Interviewer: Which surface does this 72-residue minibinder cover on its target, a DinB-like domain-containing protein from Paenibacillaceae?

The target reads: MNVIDSLEMTRSELVEEVHAIPVDLLTQKPAGGGWSVMEILEHLSLLEARIVKGIEASLLAPERADLRPAPLELVKDRSRKLQAPSQAEPSGRYHTLADALEALHGARQRTLEALASSIGTDAMDSHGFDHPAFGPMSAKQWVELIPLHEARHLDQIREVAADLKSGS

The starting binder reads: MTEKEIIAELAKEARELLEKLKDKIKFTERHQKGIALYQDLLKNPGKYNFEQKKLILHTFIYMMKQLEAKLQ

A model of the two together, with the target as the first chain:
């Protein structure tokens, strides 16, 4: 499955899932603590925007000879506790689902534009920047990480929604 | 679905969105590269492989949908 298909499939599932959640539950935190659905959506938008900003900067920088494959499937493994970087920590900035989805779609449009701008070149394979855990990753691998990270959080959204509905 | 059928469905969606919105939206400077690729695909489809066609069409459709959303 290519990265465009993965981006579309995961995003379609995410949007469908969040529209099915009663509006009054979107901002409620789960009983055991952790992020609300709205905070998870904020996190997703902040992280994709940060990734795309890094991709855009890397495409303007020199090529990297030290890029190497990373085990991106580990991003989906929720049995591993991963902490969000501080730049992607939610602060409760979105008040409506429409605002959160607009931010997600805006970040996604930048991702797609970066991919389209590289048509006919090897730039997505030859440019990149460092991941704190995986080391130097190509711009293409950074795009491939996006749907994996969304899938991880889509599962979290399903769990939060189920918790809130059963506690109601 | 075949690759040809996938591209045909995307091309139809792109065309319908453009027809719906052409008199309602303004394209900005940042949209120009995506528009140029879409127009080039229409004029020179043999220049692009399946994955490139899909990317060009999907990018254009996504851009059009975001512009449509801002008309609210």

Designer: A mostly helical face, where target Ile4, Leu112, Leu115, Ala116 and Ile119 form a hydrophobic patch with polar neighbors. The binder covers it mainly with helix 3. All structures and outcomes here are computed, not measured.

Interviewer: Each round modifies the baseline, the best binder so far. With Lys54→Arg and Leu55→Arg, is predicted binding weaker or stronger?

Designer: Far weaker, with no reliable placement, so we keep the start. Binder Leu55 nestles against target Ile4, Leu115, Ala116 and Ile119, where burying a charge is probably costly.

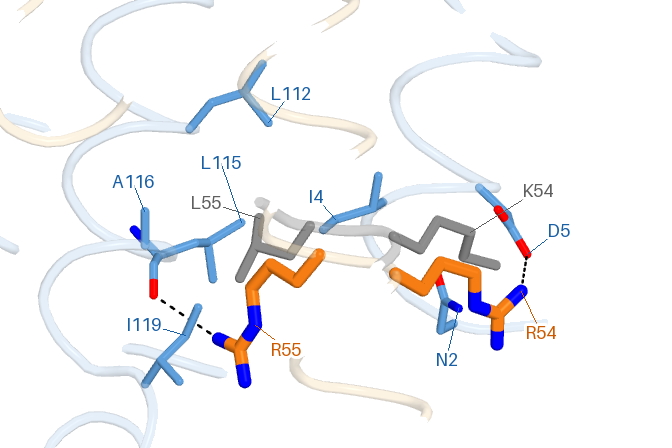
Leu55→Arg and Lys54→Arg near target Ile4, Asp5 and Leu115, with old side chains gray, new ones orange and target residues blue. Here and below, any dashes link polar atoms that lie close in one sampled model; only those that persist from model to model count as bonds in the text.

Interviewer: Do Gln52→Glu and Lys54→Arg make the binder less effective?

Designer: No, it is predicted to be more effective, and becomes the baseline. Lys54 only grazes target Asn2 and Asp5, whereas Arg54 hydrogen-bonds to the first and salt-bridges the second. Position 52 stays against target Ile119, now joined by binder Tyr48, and binder Lys70 meets target Glu102. Neither replacement earns sole credit, but Arg55 now looks like the previous round's problem.

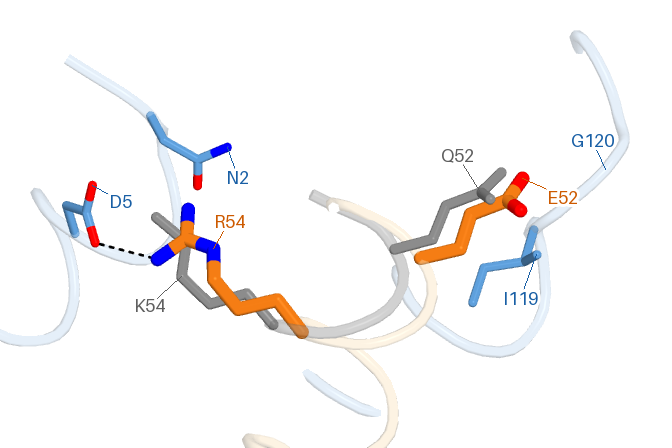
Gln52→Glu and Lys54→Arg with target Asn2, Asp5 and Ile119.

Interviewer: Do Arg30→Leu and Glu52→Asp improve binding, or are they a liability?

Designer: Neither; predicted binding is about the same, and the baseline stands. Position 30, in helix 2, hardly reaches the target either way. Asp52 still meets target Ile119, though binder Lys70 leaves target Glu102.

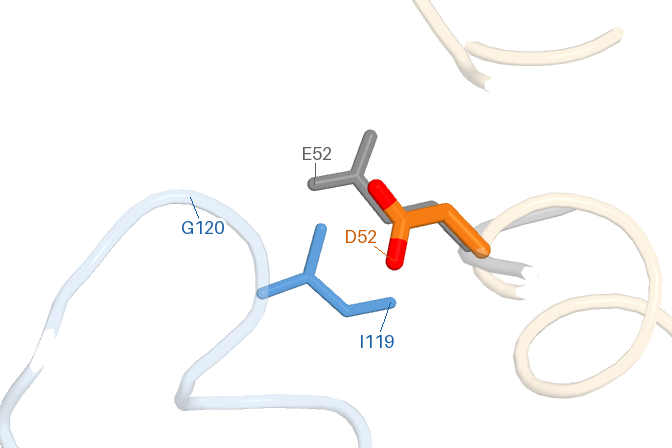
Glu52→Asp beside target Ile119 and Gly120.

Interviewer: Does the variant with Arg30→Lys and Thr59→Ser bind less or more avidly?

Designer: Far less, by prediction, so it is dropped. Serine lacks threonine's methyl group, which may explain the faded packing against target Leu112. Lys30 merely brushes target Glu113, and binder Lys70 again loses its contact.

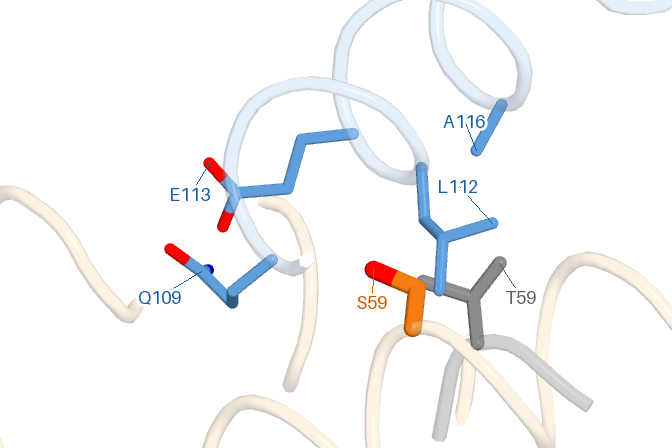
Thr59→Ser among target Gln109, Leu112 and Glu113.

Interviewer: Do Glu51→Lys and His58→Asp weaken the binder?

Designer: Yes, predicted binding falls sharply, with no dependable pose. In the baseline, Glu51 hydrogen-bonds to target Asn2, and His58 lies against target Ile4, Glu8 and Leu112. Aspartate may both lose that packing and repel the glutamate.

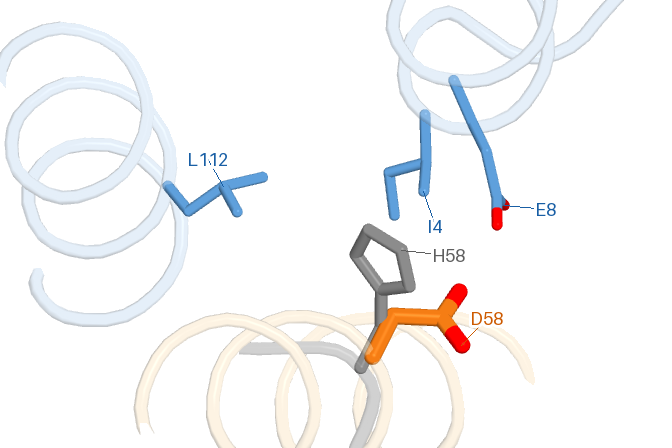
His58→Asp, overlaid on the earlier pose, with target Ile4, Glu8 and Leu112.

Interviewer: Are His31→Phe and Tyr62→Glu a help or a liability?

Designer: A large predicted liability, leaving the placement uncertain. His31 only skims target Glu113, but Tyr62 hydrogen-bonds to target His105 and rests against it, Arg108 and Leu112. Losing that broad ring is the likelier cause.

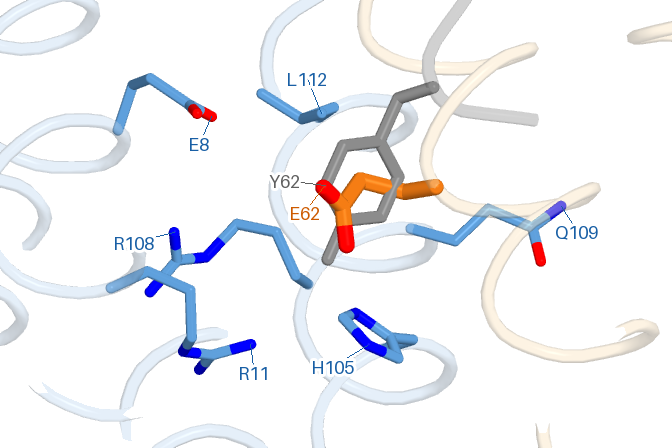
Tyr62→Glu facing target His105, Arg108 and Leu112.

Interviewer: With Arg54→Lys and Met63→Gln, is binding looser or tighter?

Designer: Looser, as modelled. Lys54 keeps the salt bridge to target Asp5 but loses the hydrogen bond to Asn2. Met63 packs against target Gln109 and makes a backbone hydrogen bond to it, while Gln63 scarcely reaches it. Either loss could matter.

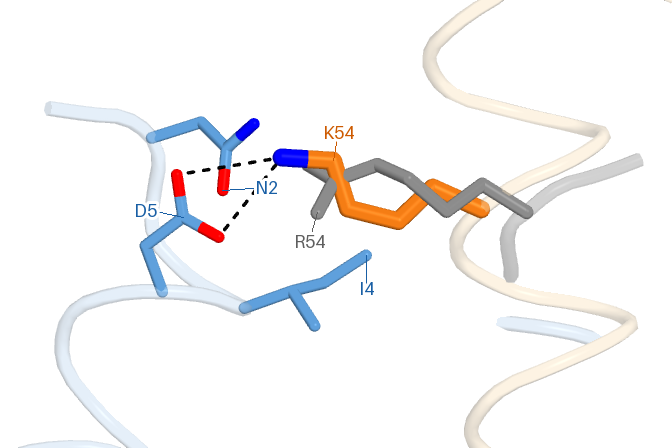
Arg54→Lys near target Asn2 and Asp5.

Interviewer: Do Arg30→His and Gln66→Tyr render the binder less effective?

Designer: Yes, in the prediction. Tyr66 keeps glutamine's contact with target His105 and adds Glu102, but binder Lys70 loses that same glutamate. His30 stays marginal. The larger ring may simply trade one contact for another.

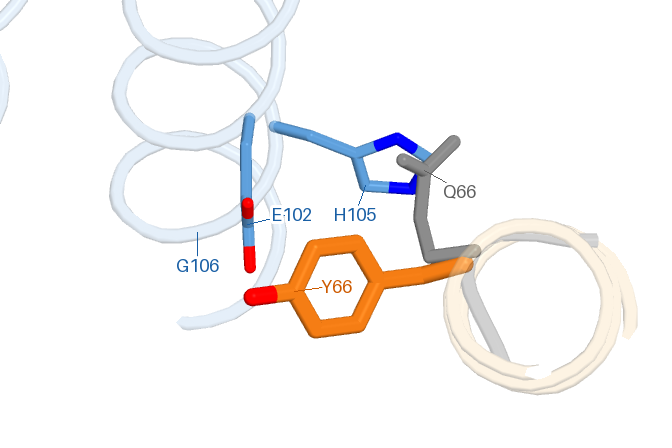
Gln66→Tyr beside target Glu102 and His105.

Interviewer: Do Leu55→Phe and His58→Tyr help or hurt?

Designer: They hurt predicted binding badly, and no convincing pose emerges. Both original side chains sit against target Ile4 and its hydrophobic neighbors. Larger rings may not fit there, though this round cannot separate the two.

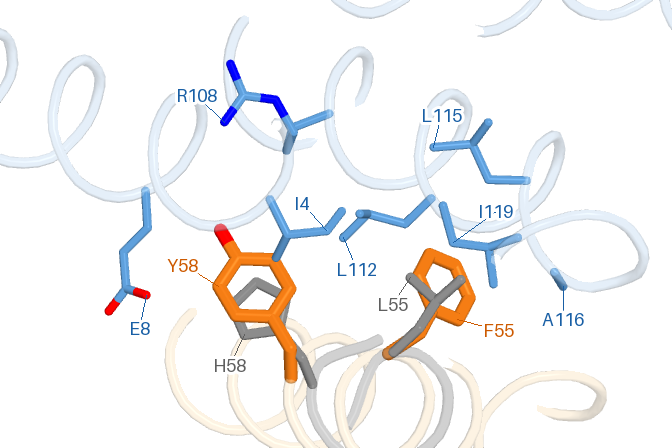
Leu55→Phe and His58→Tyr with target Ile4, Glu8, Leu112 and Leu115.

Interviewer: Does the variant with Leu42→Met and Glu52→Asp bind less or more avidly?

Designer: More avidly, by prediction, and both replacements enter the baseline. The contacts don't explain why: position 42, in helix 2, has no consistent target contact either way, and Asp52 meets target Ile119 as glutamate does. Asp52 also appears in the earlier neutral pair.

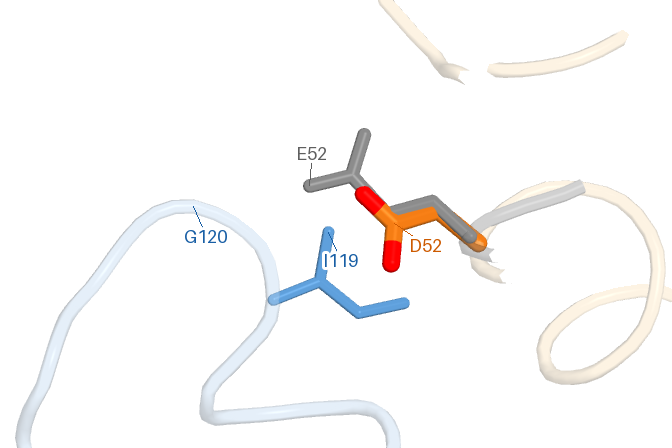
Glu52→Asp next to target Ile119 and Gly120.

Interviewer: Do Thr59→Lys and Tyr62→Phe weaken this baseline?

Designer: Yes, predicted binding is far poorer, with no trustworthy placement. Lysine puts a long, charged chain where threonine fits against target Leu112 and Glu113. Phenylalanine lacks the hydroxyl for hydrogen bonding to target His105. Either could be responsible.

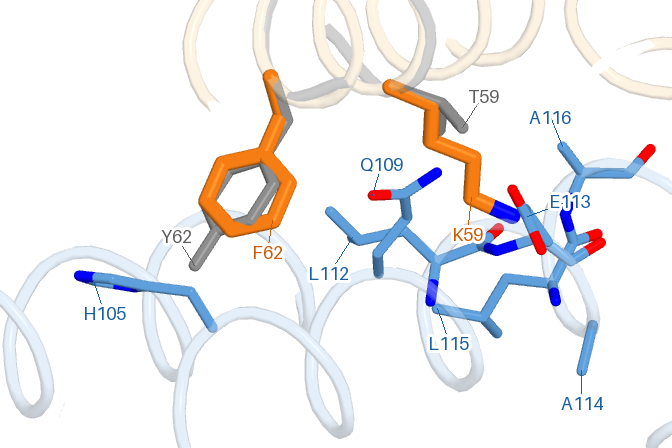
Tyr62→Phe and Thr59→Lys, overlaid on the earlier pose, with target His105, Leu112 and Glu113.

Interviewer: Are Asp52→Ile and Lys70→Ser an improvement or a liability?

Designer: A severe liability in the model, and the pose is uncertain. Serine cannot keep the salt bridge that Lys70 makes with target Glu102 in this baseline. Isoleucine might seem suited to target Ile119, but its own effect is unresolved.

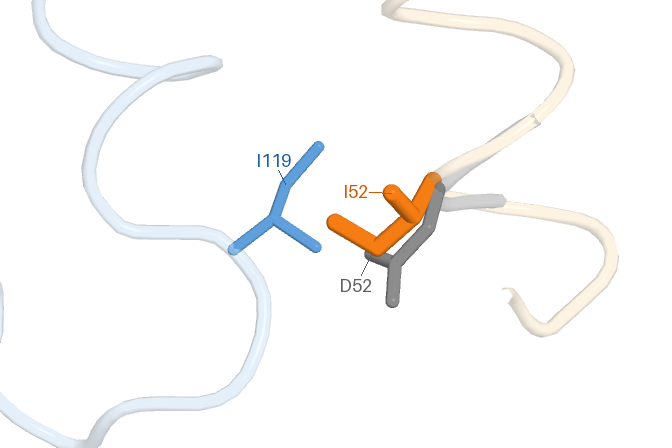
Asp52→Ile, overlaid on the earlier pose, beside target Ile119.

Interviewer: With Tyr48→Trp alone, is binding weaker or stronger?

Designer: Far weaker, as computed. Either ring at this loop position touches target Ile119, and binder Lys33 even gains contact with target Ser117, so the contacts don't account for the drop.

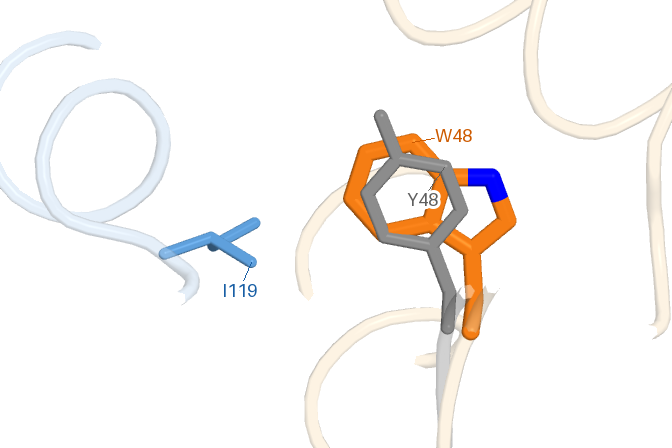
Tyr48→Trp beside target Ile119.

Interviewer: Does Gly34→Met make the binder less effective?

Designer: No, it is predicted to be far more effective, and Met34 joins the baseline. Glycine makes no lasting contact, whereas methionine reaches from helix 2 to target Glu113. Binder Arg30 now packs and forms a salt bridge with that glutamate, and binder Thr59 gains target Ala116. Methionine plausibly fills a gap and settles its neighbors.

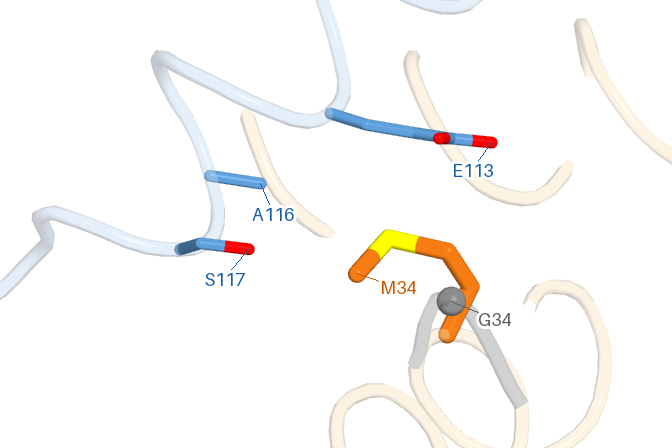
Gly34→Met with target Glu113, Ala116 and Ser117.

Interviewer: Do Glu51→Leu and Thr59→Ile help or hurt?

Designer: They hurt predicted binding greatly. Leu51 gives up the hydrogen bond to target Asn2, and Ile59 keeps target Leu112 and Ala116 but loses Glu113. Binder Leu37 and Leu55 also leave target Ala116, and binder Tyr62 leaves target Gln109, perhaps because the extra bulk wedges the surfaces apart.

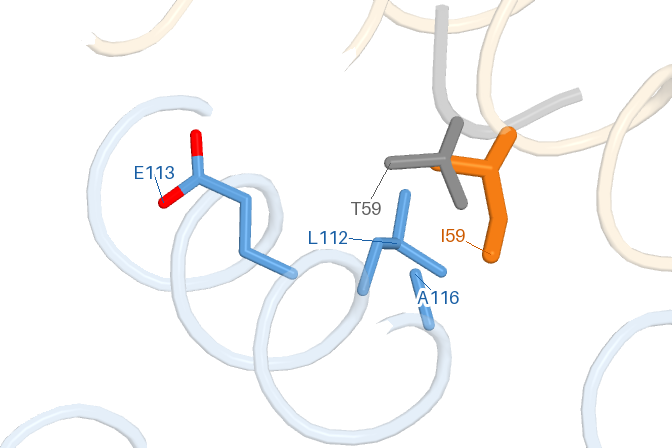
Thr59→Ile among target Leu112, Glu113 and Ala116.

Interviewer: Does the variant with Arg54→His and Leu55→Lys bind less or more avidly?

Designer: Far less, the prediction says, with no credible pose. Mostly neutral histidine is a poor salt-bridge partner for target Asp5, and lysine, like arginine earlier, probably forces charge into the hydrophobic patch.

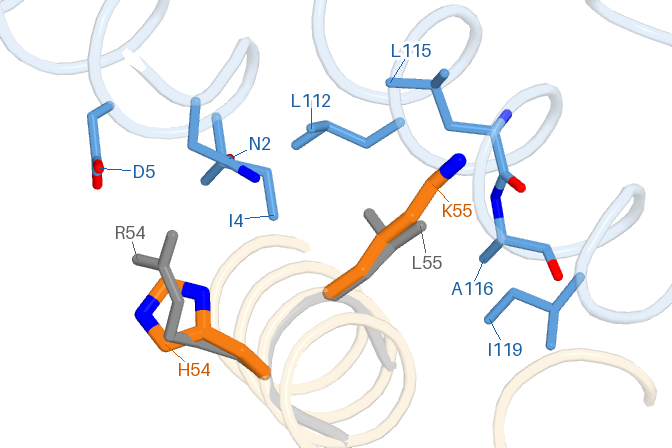
Leu55→Lys and Arg54→His, overlaid on the earlier pose, with target Ile4, Asp5 and Leu115.

Interviewer: Which design ranks best overall?

Designer: The one carrying Gly34→Met, Leu42→Met, Gln52→Asp and Lys54→Arg. It is predicted to bind far better than the start, with a confidently modelled interface.

Its sequence is: MTEKEIIAELAKEARELLEKLKDKIKFTERHQKMIALYQDLMKNPGKYNFEDKRLILHTFIYMMKQLEAKLQ

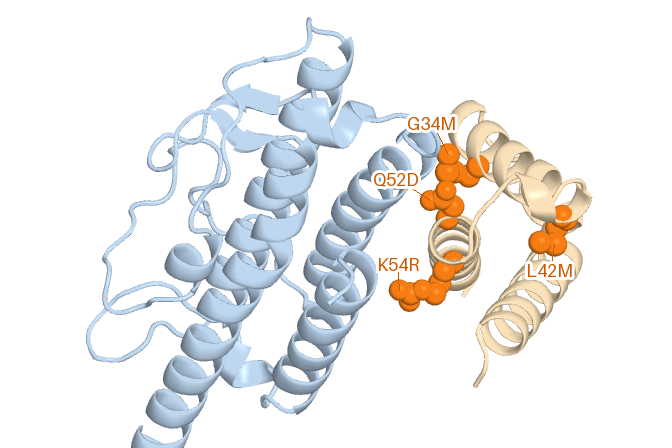
The whole final complex, with the target pale blue, the binder pale orange and side chains that differ from the start as orange spheres.

Interviewer: What does this target want from a binder?

Designer: The predictions favor a closely fitted helix 3: leucine at 55 on the hydrophobic patch, histidine at 58 by target Ile4 and Glu8, threonine at 59 over target Leu112, and tyrosine at 62 against target His105. That evidence comes from paired replacements, so each preference is an inference.

Around this core, they favor binder Arg54 opposite target Asp5, Glu51 hydrogen-bonding to target Asn2, and an acidic residue at 52. The clearest evidence, from single replacements, supports binder Tyr48 beside target Ile119 and binder Met34 reaching target Glu113, with Arg30 supplying the salt bridge.

They argue against tryptophan at 48 and, less directly, against adding charge to the core or changing the size of its side chains.